Q: The target is the flagellar protein FlgN from Sphingomonas, with this sequence: MDDVADLQAQIVALRLAVEGVWLSVLSSDPNAVQQAERLGEANVASLDQLDASTPQARAARDAVVLHTRSLWGSIAWQLQHGPAKG

The starting minibinder has this sequence: DFEYLKQYGLSPEKEQQLIAIIQLFNFANDVVIKPYEITGEEDSARNLMEALKIGLKLAAENLGELTPEEVDEIVDYADGKAQKKFEKAAQ

Computed backbone of the complex, before any changes:
């Protein structure tokens, strides 16, 4: 039964690719950490427009918000501490 | 098939960045659509796709070489293709 493992692999690949693209886009910005923080705040704030009219829709929105914060935290941390130069 | 992006006059670096961002958007939508084909949880899938559209808009705005109208055109075109793919999966 490999469907769950395959999906988990796709999620890992996607997360790494998204982080990689953002690190590349922001690496030339002299204020990269601050910009990543602003983009993360804007992304989370915009998610308020997601449907929350049912318990399932609200749960999905809340989960997206949680993971969006985590993603941007990772991006900002890597720009500040990591091998994010390239 | 990113030839339609030539009309926006982006610098080559920004065009390649935009292409990469749209490719990630397409990949992410495929990750959302595939489980929906199995689970049928439409409300959750639609919310996730809308979150991806929001993310794409932010990314396109961040490039700094597009007007707000141009950003909306690019985002709506890419999202429209994702929505058509989702509609086929819902059949």
């Amino acid at each position: 039964m490999d469907d769950v493992a395959d999906l988990q692999a796709q999620i890992v690949a996607l997360r790494l690719a998204v982080e990689g693209v953002w690190l590349s886009v922001l690496s030339s910005d002299p204020n990269a950490v601050q910009q990543a923080e602003r983009l993360g705040e804007a992304n989370v704030a915009s998610l308020d427009q997601l449907d929350a009219s049912t318990p399932q829709a609200r749960a999905a929105r809340d989960a997206v918000v949680l993971h969006t914060r985590s993603l941007w935290g990772s991006i900002a941390w890597q720009l500040q501490h990591g091998p994010a130069k390239g | 098939d990113f030839e339609y992006l030539k009309q926006y006059g982006l610098s080559p670096e920004k065009e390649q960045q935009l292409i990469a961002i749209i490719q990630l958007f397409n990949f992410a939508n495929d990750v959302v659509i595939k489980p929906y084909e199995i689970t049928g949880e439409e409300d959750s899938a639609r919310n996730l796709m809308e979150a991806l559209k929001i993310g794409l808009k932010l990314a396109a705005e961040n490039l700094g070489e597009l007007t707000p109208e141009e950003v909306d055109e690019i985002v709506d075109y890419a999202d429209g293709k994702a929505q058509k793919k989702f509609e086929k999966a819902a059949q």

A: Nothing here is measured in an assay; all structures and effects on binding are a model's predictions.

Q: How does a candidate with p.Ile21Phe, in the binder's second helix, rank against the starting design?

A: Far above it in predicted binding. The binder's Ile21 only grazes target Val21, whereas phenylalanine rests against target Val21, Trp22 and Val25. The larger ring probably covers a hydrophobic patch that isoleucine leaves mostly open. Elsewhere, binder Val31 meets target Gln10, and binder Asp43 touches target Ala57 and hydrogen-bonds to target Thr54. This candidate becomes the current lead.

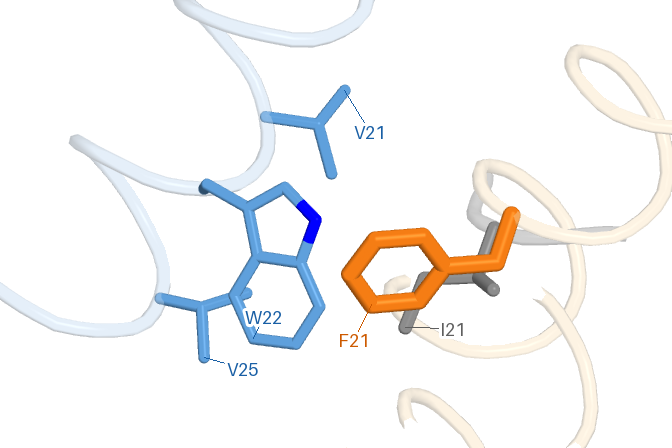
The binder's p.Ile21Phe mutation, with the old side chain in gray, the new one in orange, and target Val21, Trp22 and Val25 in blue. The close-ups each come from a single predicted structure, whose polar contacts are dashed; the discussion ignores those that don't recur across predictions.

Q: Is binding better after p.Leu24Ala, a turn further along that helix?

A: No, it is predicted to be much worse. Binder Leu24 lies against target Ala17, Val18 and Val21, while alanine scarcely reaches target Leu14 and Val18. Shortening the side chain likely leaves a gap between two nonpolar surfaces, so the leucine stays.

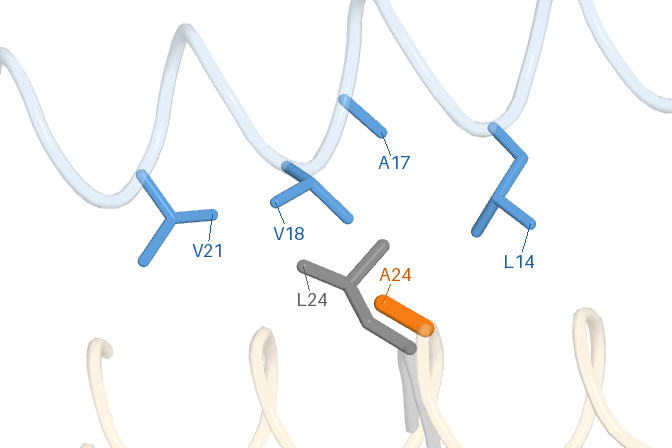
The binder's p.Leu24Ala mutation beside target Leu14, Ala17, Val18 and Val21.

Q: Tighter or looser binding after p.Phe21Ile together with p.Leu58Phe, in the binder's third helix?

A: Far looser, by prediction. Binder Phe58 keeps leucine's contacts with target Leu39 and Asn43 and adds Ala42, but binder Ile21 gives up target Trp22 and Val25. Undoing the earlier gain could explain the drop, which leaves the effect of Phe58 unknown. Neither mutation is kept.

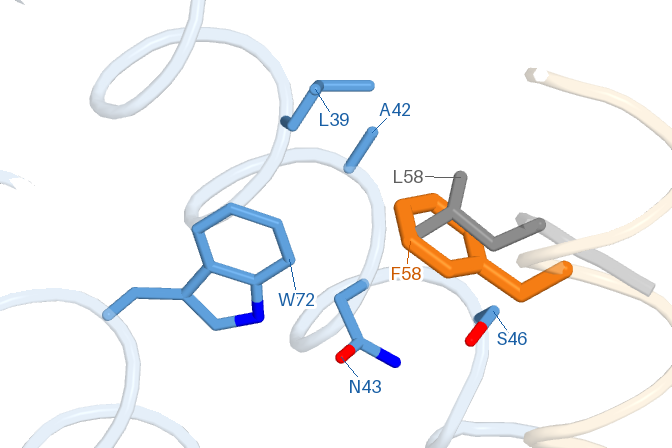
The binder's p.Leu58Phe mutation among target Leu39, Ala42, Asn43, Ser46 and Trp72.

Q: Does p.Leu24Asn weaken or strengthen binding?

A: It greatly weakens predicted binding. The binder's asparagine touches target Leu14 and Val18 but lacks leucine's contacts with target Ala17 and Val21. Although close to leucine in size, it brings a polar amide that probably sheds water without finding a hydrogen-bond partner. The current lead is unchanged.

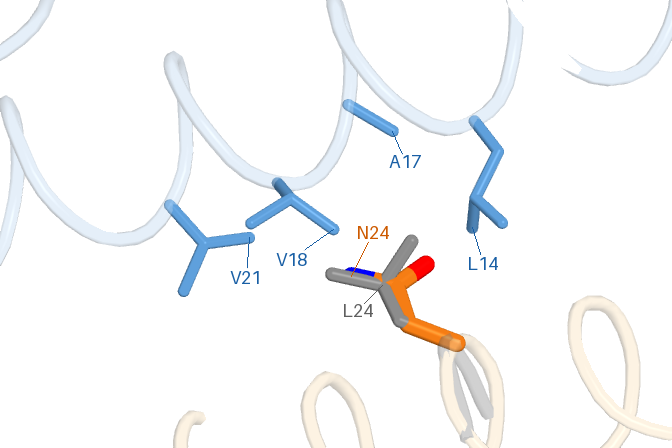
The binder's p.Leu24Asn mutation with target Leu14, Ala17, Val18 and Val21.

Q: Does a candidate with p.Ala28Val, in the second helix, bind less or more avidly than the current lead?

A: Much less avidly, the model predicts. Both side chains touch target Leu14, but binder Phe27 loses target Ala13 and binder Pro35 loses target Leu7. The branched valine may push this end of the helix away from the target, so alanine is retained.

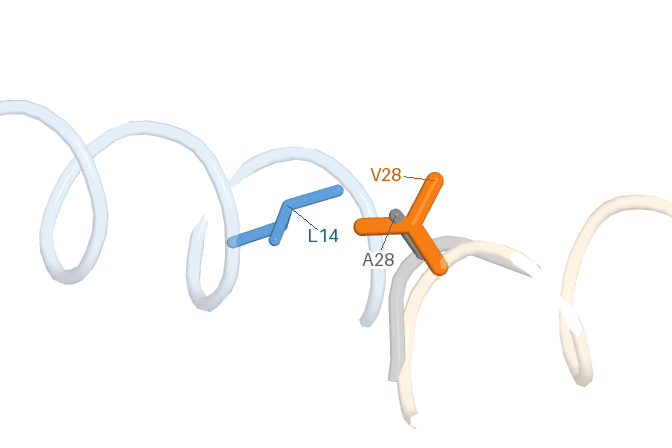
The binder's p.Ala28Val mutation next to target Leu14.

Q: Where does p.Ser44Val, in the third helix, rank against the current lead?

A: Above it in computed binding. Binder Ser44 hydrogen-bonds to the backbone of target Gln56, and valine instead nestles against target Gln56 and Ala60. The added nonpolar contact seems to outweigh the lost bond, even though binder Phe27 also parts from target Ala13 and binder Asp43 from target Ala57. Val44 joins Phe21 in the current lead.

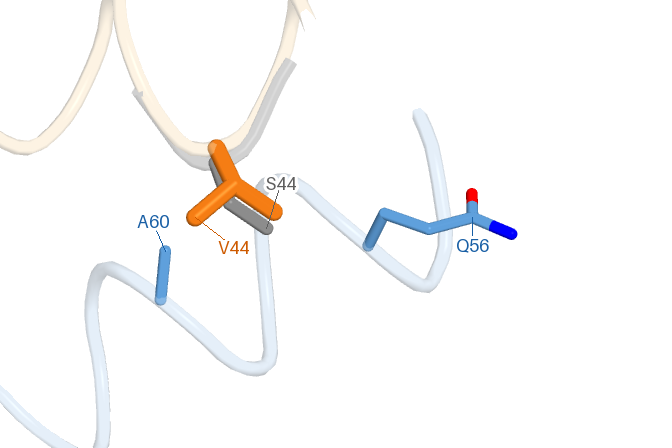
The binder's p.Ser44Val mutation beside target Gln56 and Ala60.

Q: Is binding better after p.Ala28Tyr plus p.Glu50Arg, or not?

A: No, the prediction is far worse. Binder Tyr28 reaches target Val18 as well as Leu14, and binder Arg50, in the third helix, touches target Leu50 just as glutamate does. Binder Asp43 also comes close to target Asp51, a like charge. Crowding at binder position 28 would fit the valine result there, but the two mutations cannot be separated, and both are dropped.

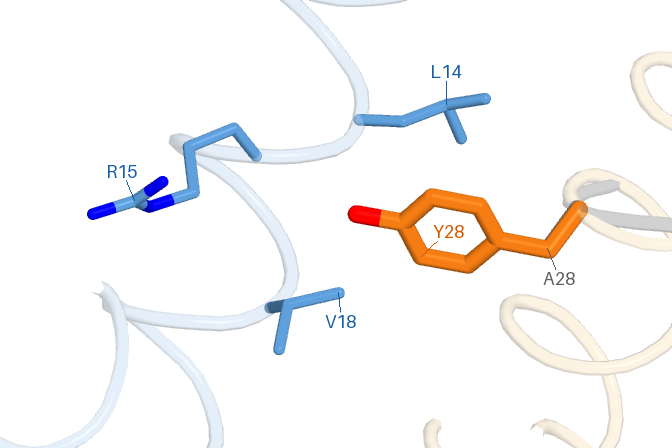
The binder's p.Ala28Tyr mutation with target Leu14, Arg15 and Val18.

Q: Is binding tighter or looser with p.Leu58Glu?

A: Much looser in the model. Glutamate meets target Leu39 and Asn43, as binder Leu58 does, so the contacts alone do not explain it. A plausible cause is the cost of partly burying a negative charge against the target's leucine. The current lead keeps Leu58.

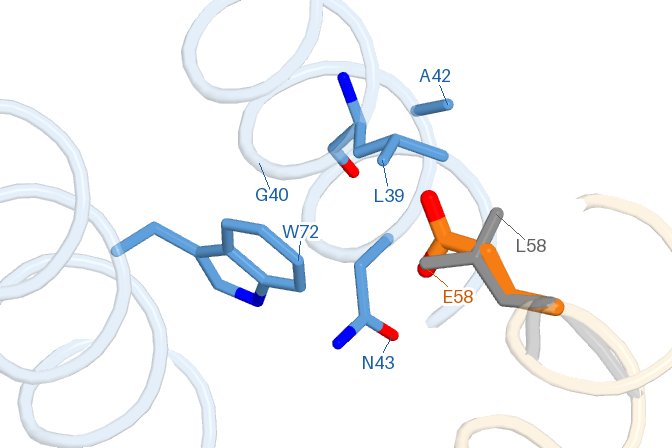
The binder's p.Leu58Glu mutation among target Leu39, Gly40, Ala42, Asn43 and Trp72.

Q: Does p.Asn62Val, further along the third helix, weaken or strengthen binding?

A: Neither; predicted binding holds about steady. Valine preserves the contacts of binder Asn62 with target Trp22 and Leu39 but loses its hydrogen bond to target Gln35. That bond may be worth little, or the more hydrophobic side chain may make up for it. The mutation is not carried forward.

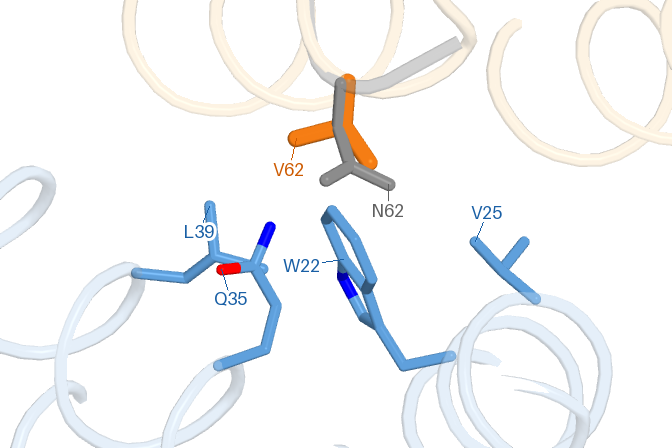
The binder's p.Asn62Val mutation near target Trp22, Val25, Gln35 and Leu39.

Q: With p.Ala51Leu, also in the third helix, is the target bound less or more avidly?

A: Far less avidly, according to the prediction. Binder Ala51 sits against target Val64. With leucine, the model cannot place the binder reliably, so there are no new contacts to interpret. The space may be too small for a large side chain, and alanine stays.

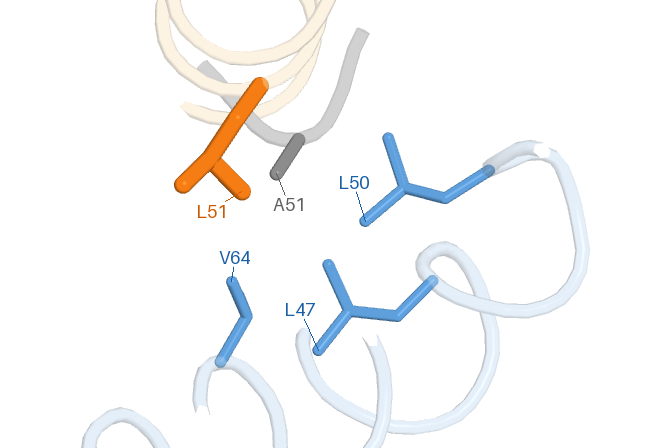
The binder's p.Ala51Leu mutation with target Leu47, Leu50 and Val64.

Q: How should a candidate with p.Glu50Met be ranked against the current lead?

A: About level in predicted binding. Like the binder's glutamate, methionine leans on target Leu50. Nearby, binder Asn47, Ala51 and Ile54 gain contacts with target Asp51, Leu50 and Gln49, respectively, yet these bring no clear benefit. The current lead stands.

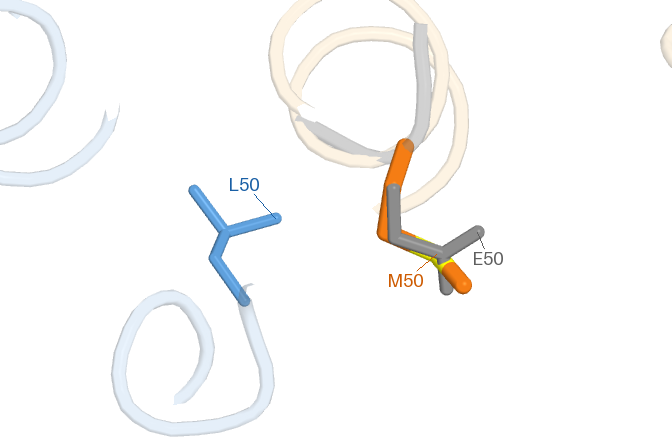
The binder's p.Glu50Met mutation next to target Leu50.

Q: Is binding better after p.Glu50Leu combined with p.Asn62Ala?

A: Better, yes, as modelled. Binder Leu50 touches target Gln49 in addition to target Leu50, while binder Ala62 keeps target Trp22 but lets go of Leu39 and Gln35. Among other shifts, binder Gln17 gains a hydrogen bond to target Ser24. Both new residues suit a helix, and leucine may fit the neighboring surface well, but neither mutation can be credited alone. Both enter the current lead.

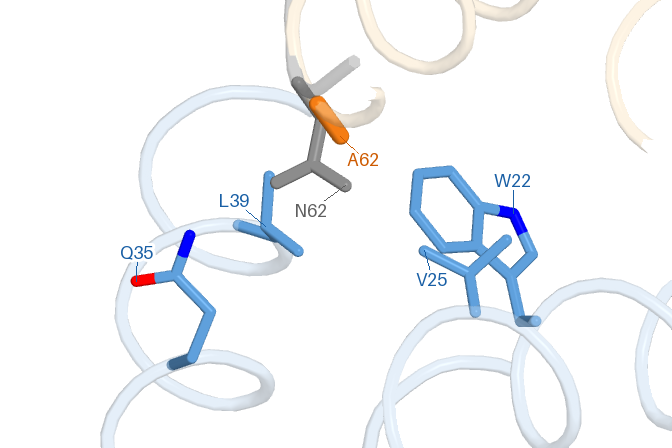
The binder's p.Asn62Ala mutation near target Trp22, Val25, Gln35 and Leu39.

Q: Tighter or looser after p.Leu50Pro in the binder?

A: Looser, the model predicts. Proline loses target Gln49 and only brushes target Leu50. Binder Asp43 also loses its hydrogen bond to target Thr54, and binder Val44 and Asn47 slip off target Gln56 and Leu50, respectively. Proline cannot donate a backbone hydrogen bond, so it may distort this stretch of helix. Leucine remains.

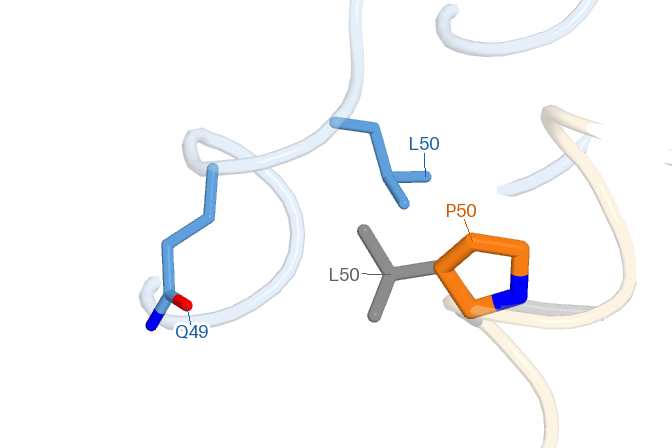
The binder's p.Leu50Pro mutation beside target Gln49 and Leu50.

Q: Do p.Asn47Ile and p.Ile54His, both in the third helix, together weaken or strengthen binding?

A: They weaken it in the prediction. Binder Ile47 touches target Leu50, Ala52, Ala57 and Arg61, but cannot make asparagine's hydrogen bonds to the backbone of target Asp51 and Ala57. Binder His54 retains target Ser46 while losing Leu47 and Gln49. Either loss could be responsible, and the pair is set aside.

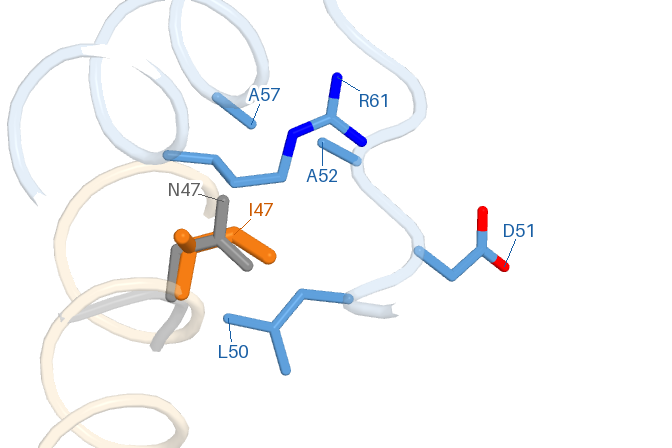
The binder's p.Asn47Ile mutation among target Leu50, Asp51, Ala52, Ala57 and Arg61.

Q: Does a candidate with p.Phe21Trp and p.Leu58Tyr bind less or more avidly?

A: It is expected to bind much less avidly. Binder Trp21 trades target Val25 for Val18. Binder Tyr58 leaves target Trp22 and Leu39, and hydrogen-bonds to target Ser46 and the backbone of Ala42. Binder Gln17 and Ala20 lose contacts too. The larger rings may disturb the fit around target Trp22, though their shares are unknown. Neither is kept.

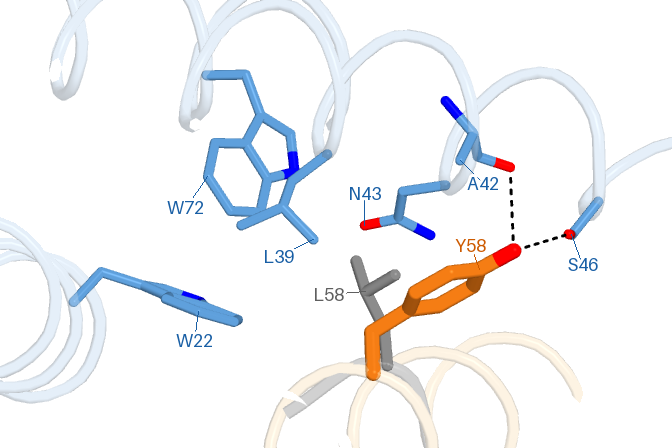
The binder's p.Leu58Tyr mutation with target Trp22, Leu39, Ala42, Asn43, Ser46 and Trp72.

Q: How does p.Leu24Val with p.Leu63Glu rank against the current lead?

A: Far below it in computed binding. Binder Leu24 spans target Leu14, Ala17 and Val18, whereas valine reaches only Leu14. Binder position 63, in the third helix, hardly meets target Val25 with either side chain. The other results at binder position 24 point toward valine as a cause, although the added charge may contribute. Both leucines stay.

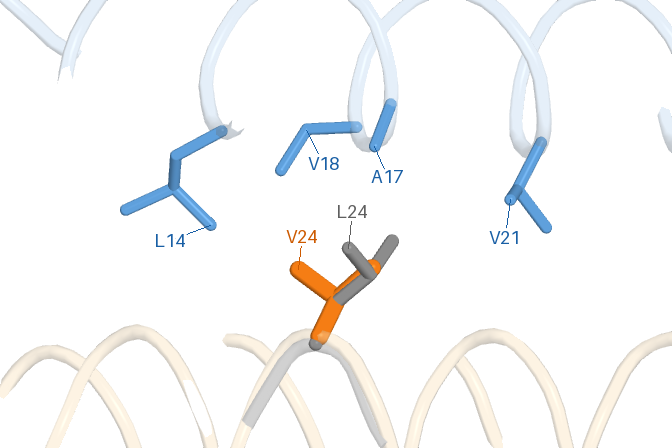
The binder's p.Leu24Val mutation beside target Leu14, Ala17, Val18 and Val21.

Q: Is binding better after p.Ala20Ile, in the second helix, or not?

A: No, it is predicted to be worse. Both side chains rest on target Val21, so the contacts offer no clear explanation. Isoleucine may add bulk where alanine already fits, and the mutation is not adopted.

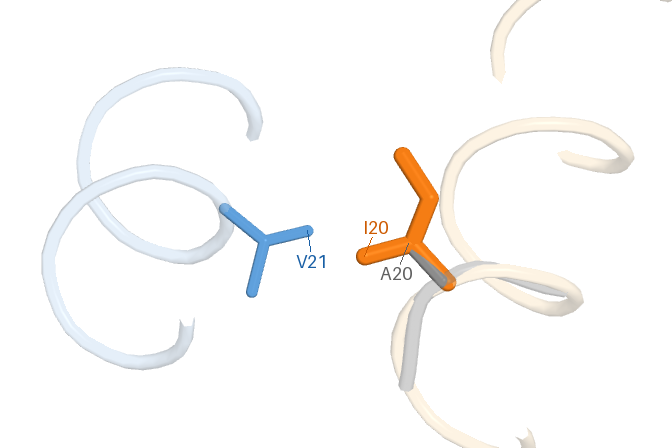
The binder's p.Ala20Ile mutation next to target Val21.

Q: Which candidate is best overall?

A: The one carrying p.Ile21Phe, p.Ser44Val, p.Glu50Leu and p.Asn62Ala. It is predicted to bind far better than the starting design, and its interface is modelled with confidence. Its sequence is: DFEYLKQYGLSPEKEQQLIAFIQLFNFANDVVIKPYEITGEEDVARNLMLALKIGLKLAAEALGELTPEEVDEIVDYADGKAQKKFEKAAQ

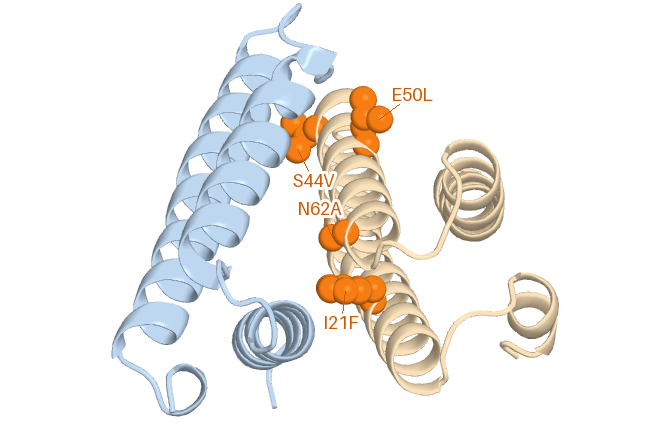
The whole final complex, with the target in pale blue, the binder in pale orange, and side chains that differ from the start as orange spheres.

Q: What does this target want from a binder?

A: The predictions favor two helices presenting a mostly nonpolar face, with side chains closely matched to the space available. On the binder's second helix, that means phenylalanine at 21 over target Val21, Trp22 and Val25, leucine at 24 against target Leu14, Ala17 and Val18, and small alanines at 20 and 28.

On the binder's third helix, they favor valine at 44, alanine at 51 facing target Val64, and leucine at 58 beside target Trp22 and Leu39. Binder Asn47, which hydrogen-bonds to the target backbone, and Ile54 are supported only as a pair. The same holds for binder Leu50 and Ala62, at positions that tolerate some variation.

The predictions argue against shorter or polar side chains at binder position 24, extra bulk at 20, 28 or 51, a negative charge at 58, proline at 50, and tryptophan at 21 combined with tyrosine at 58.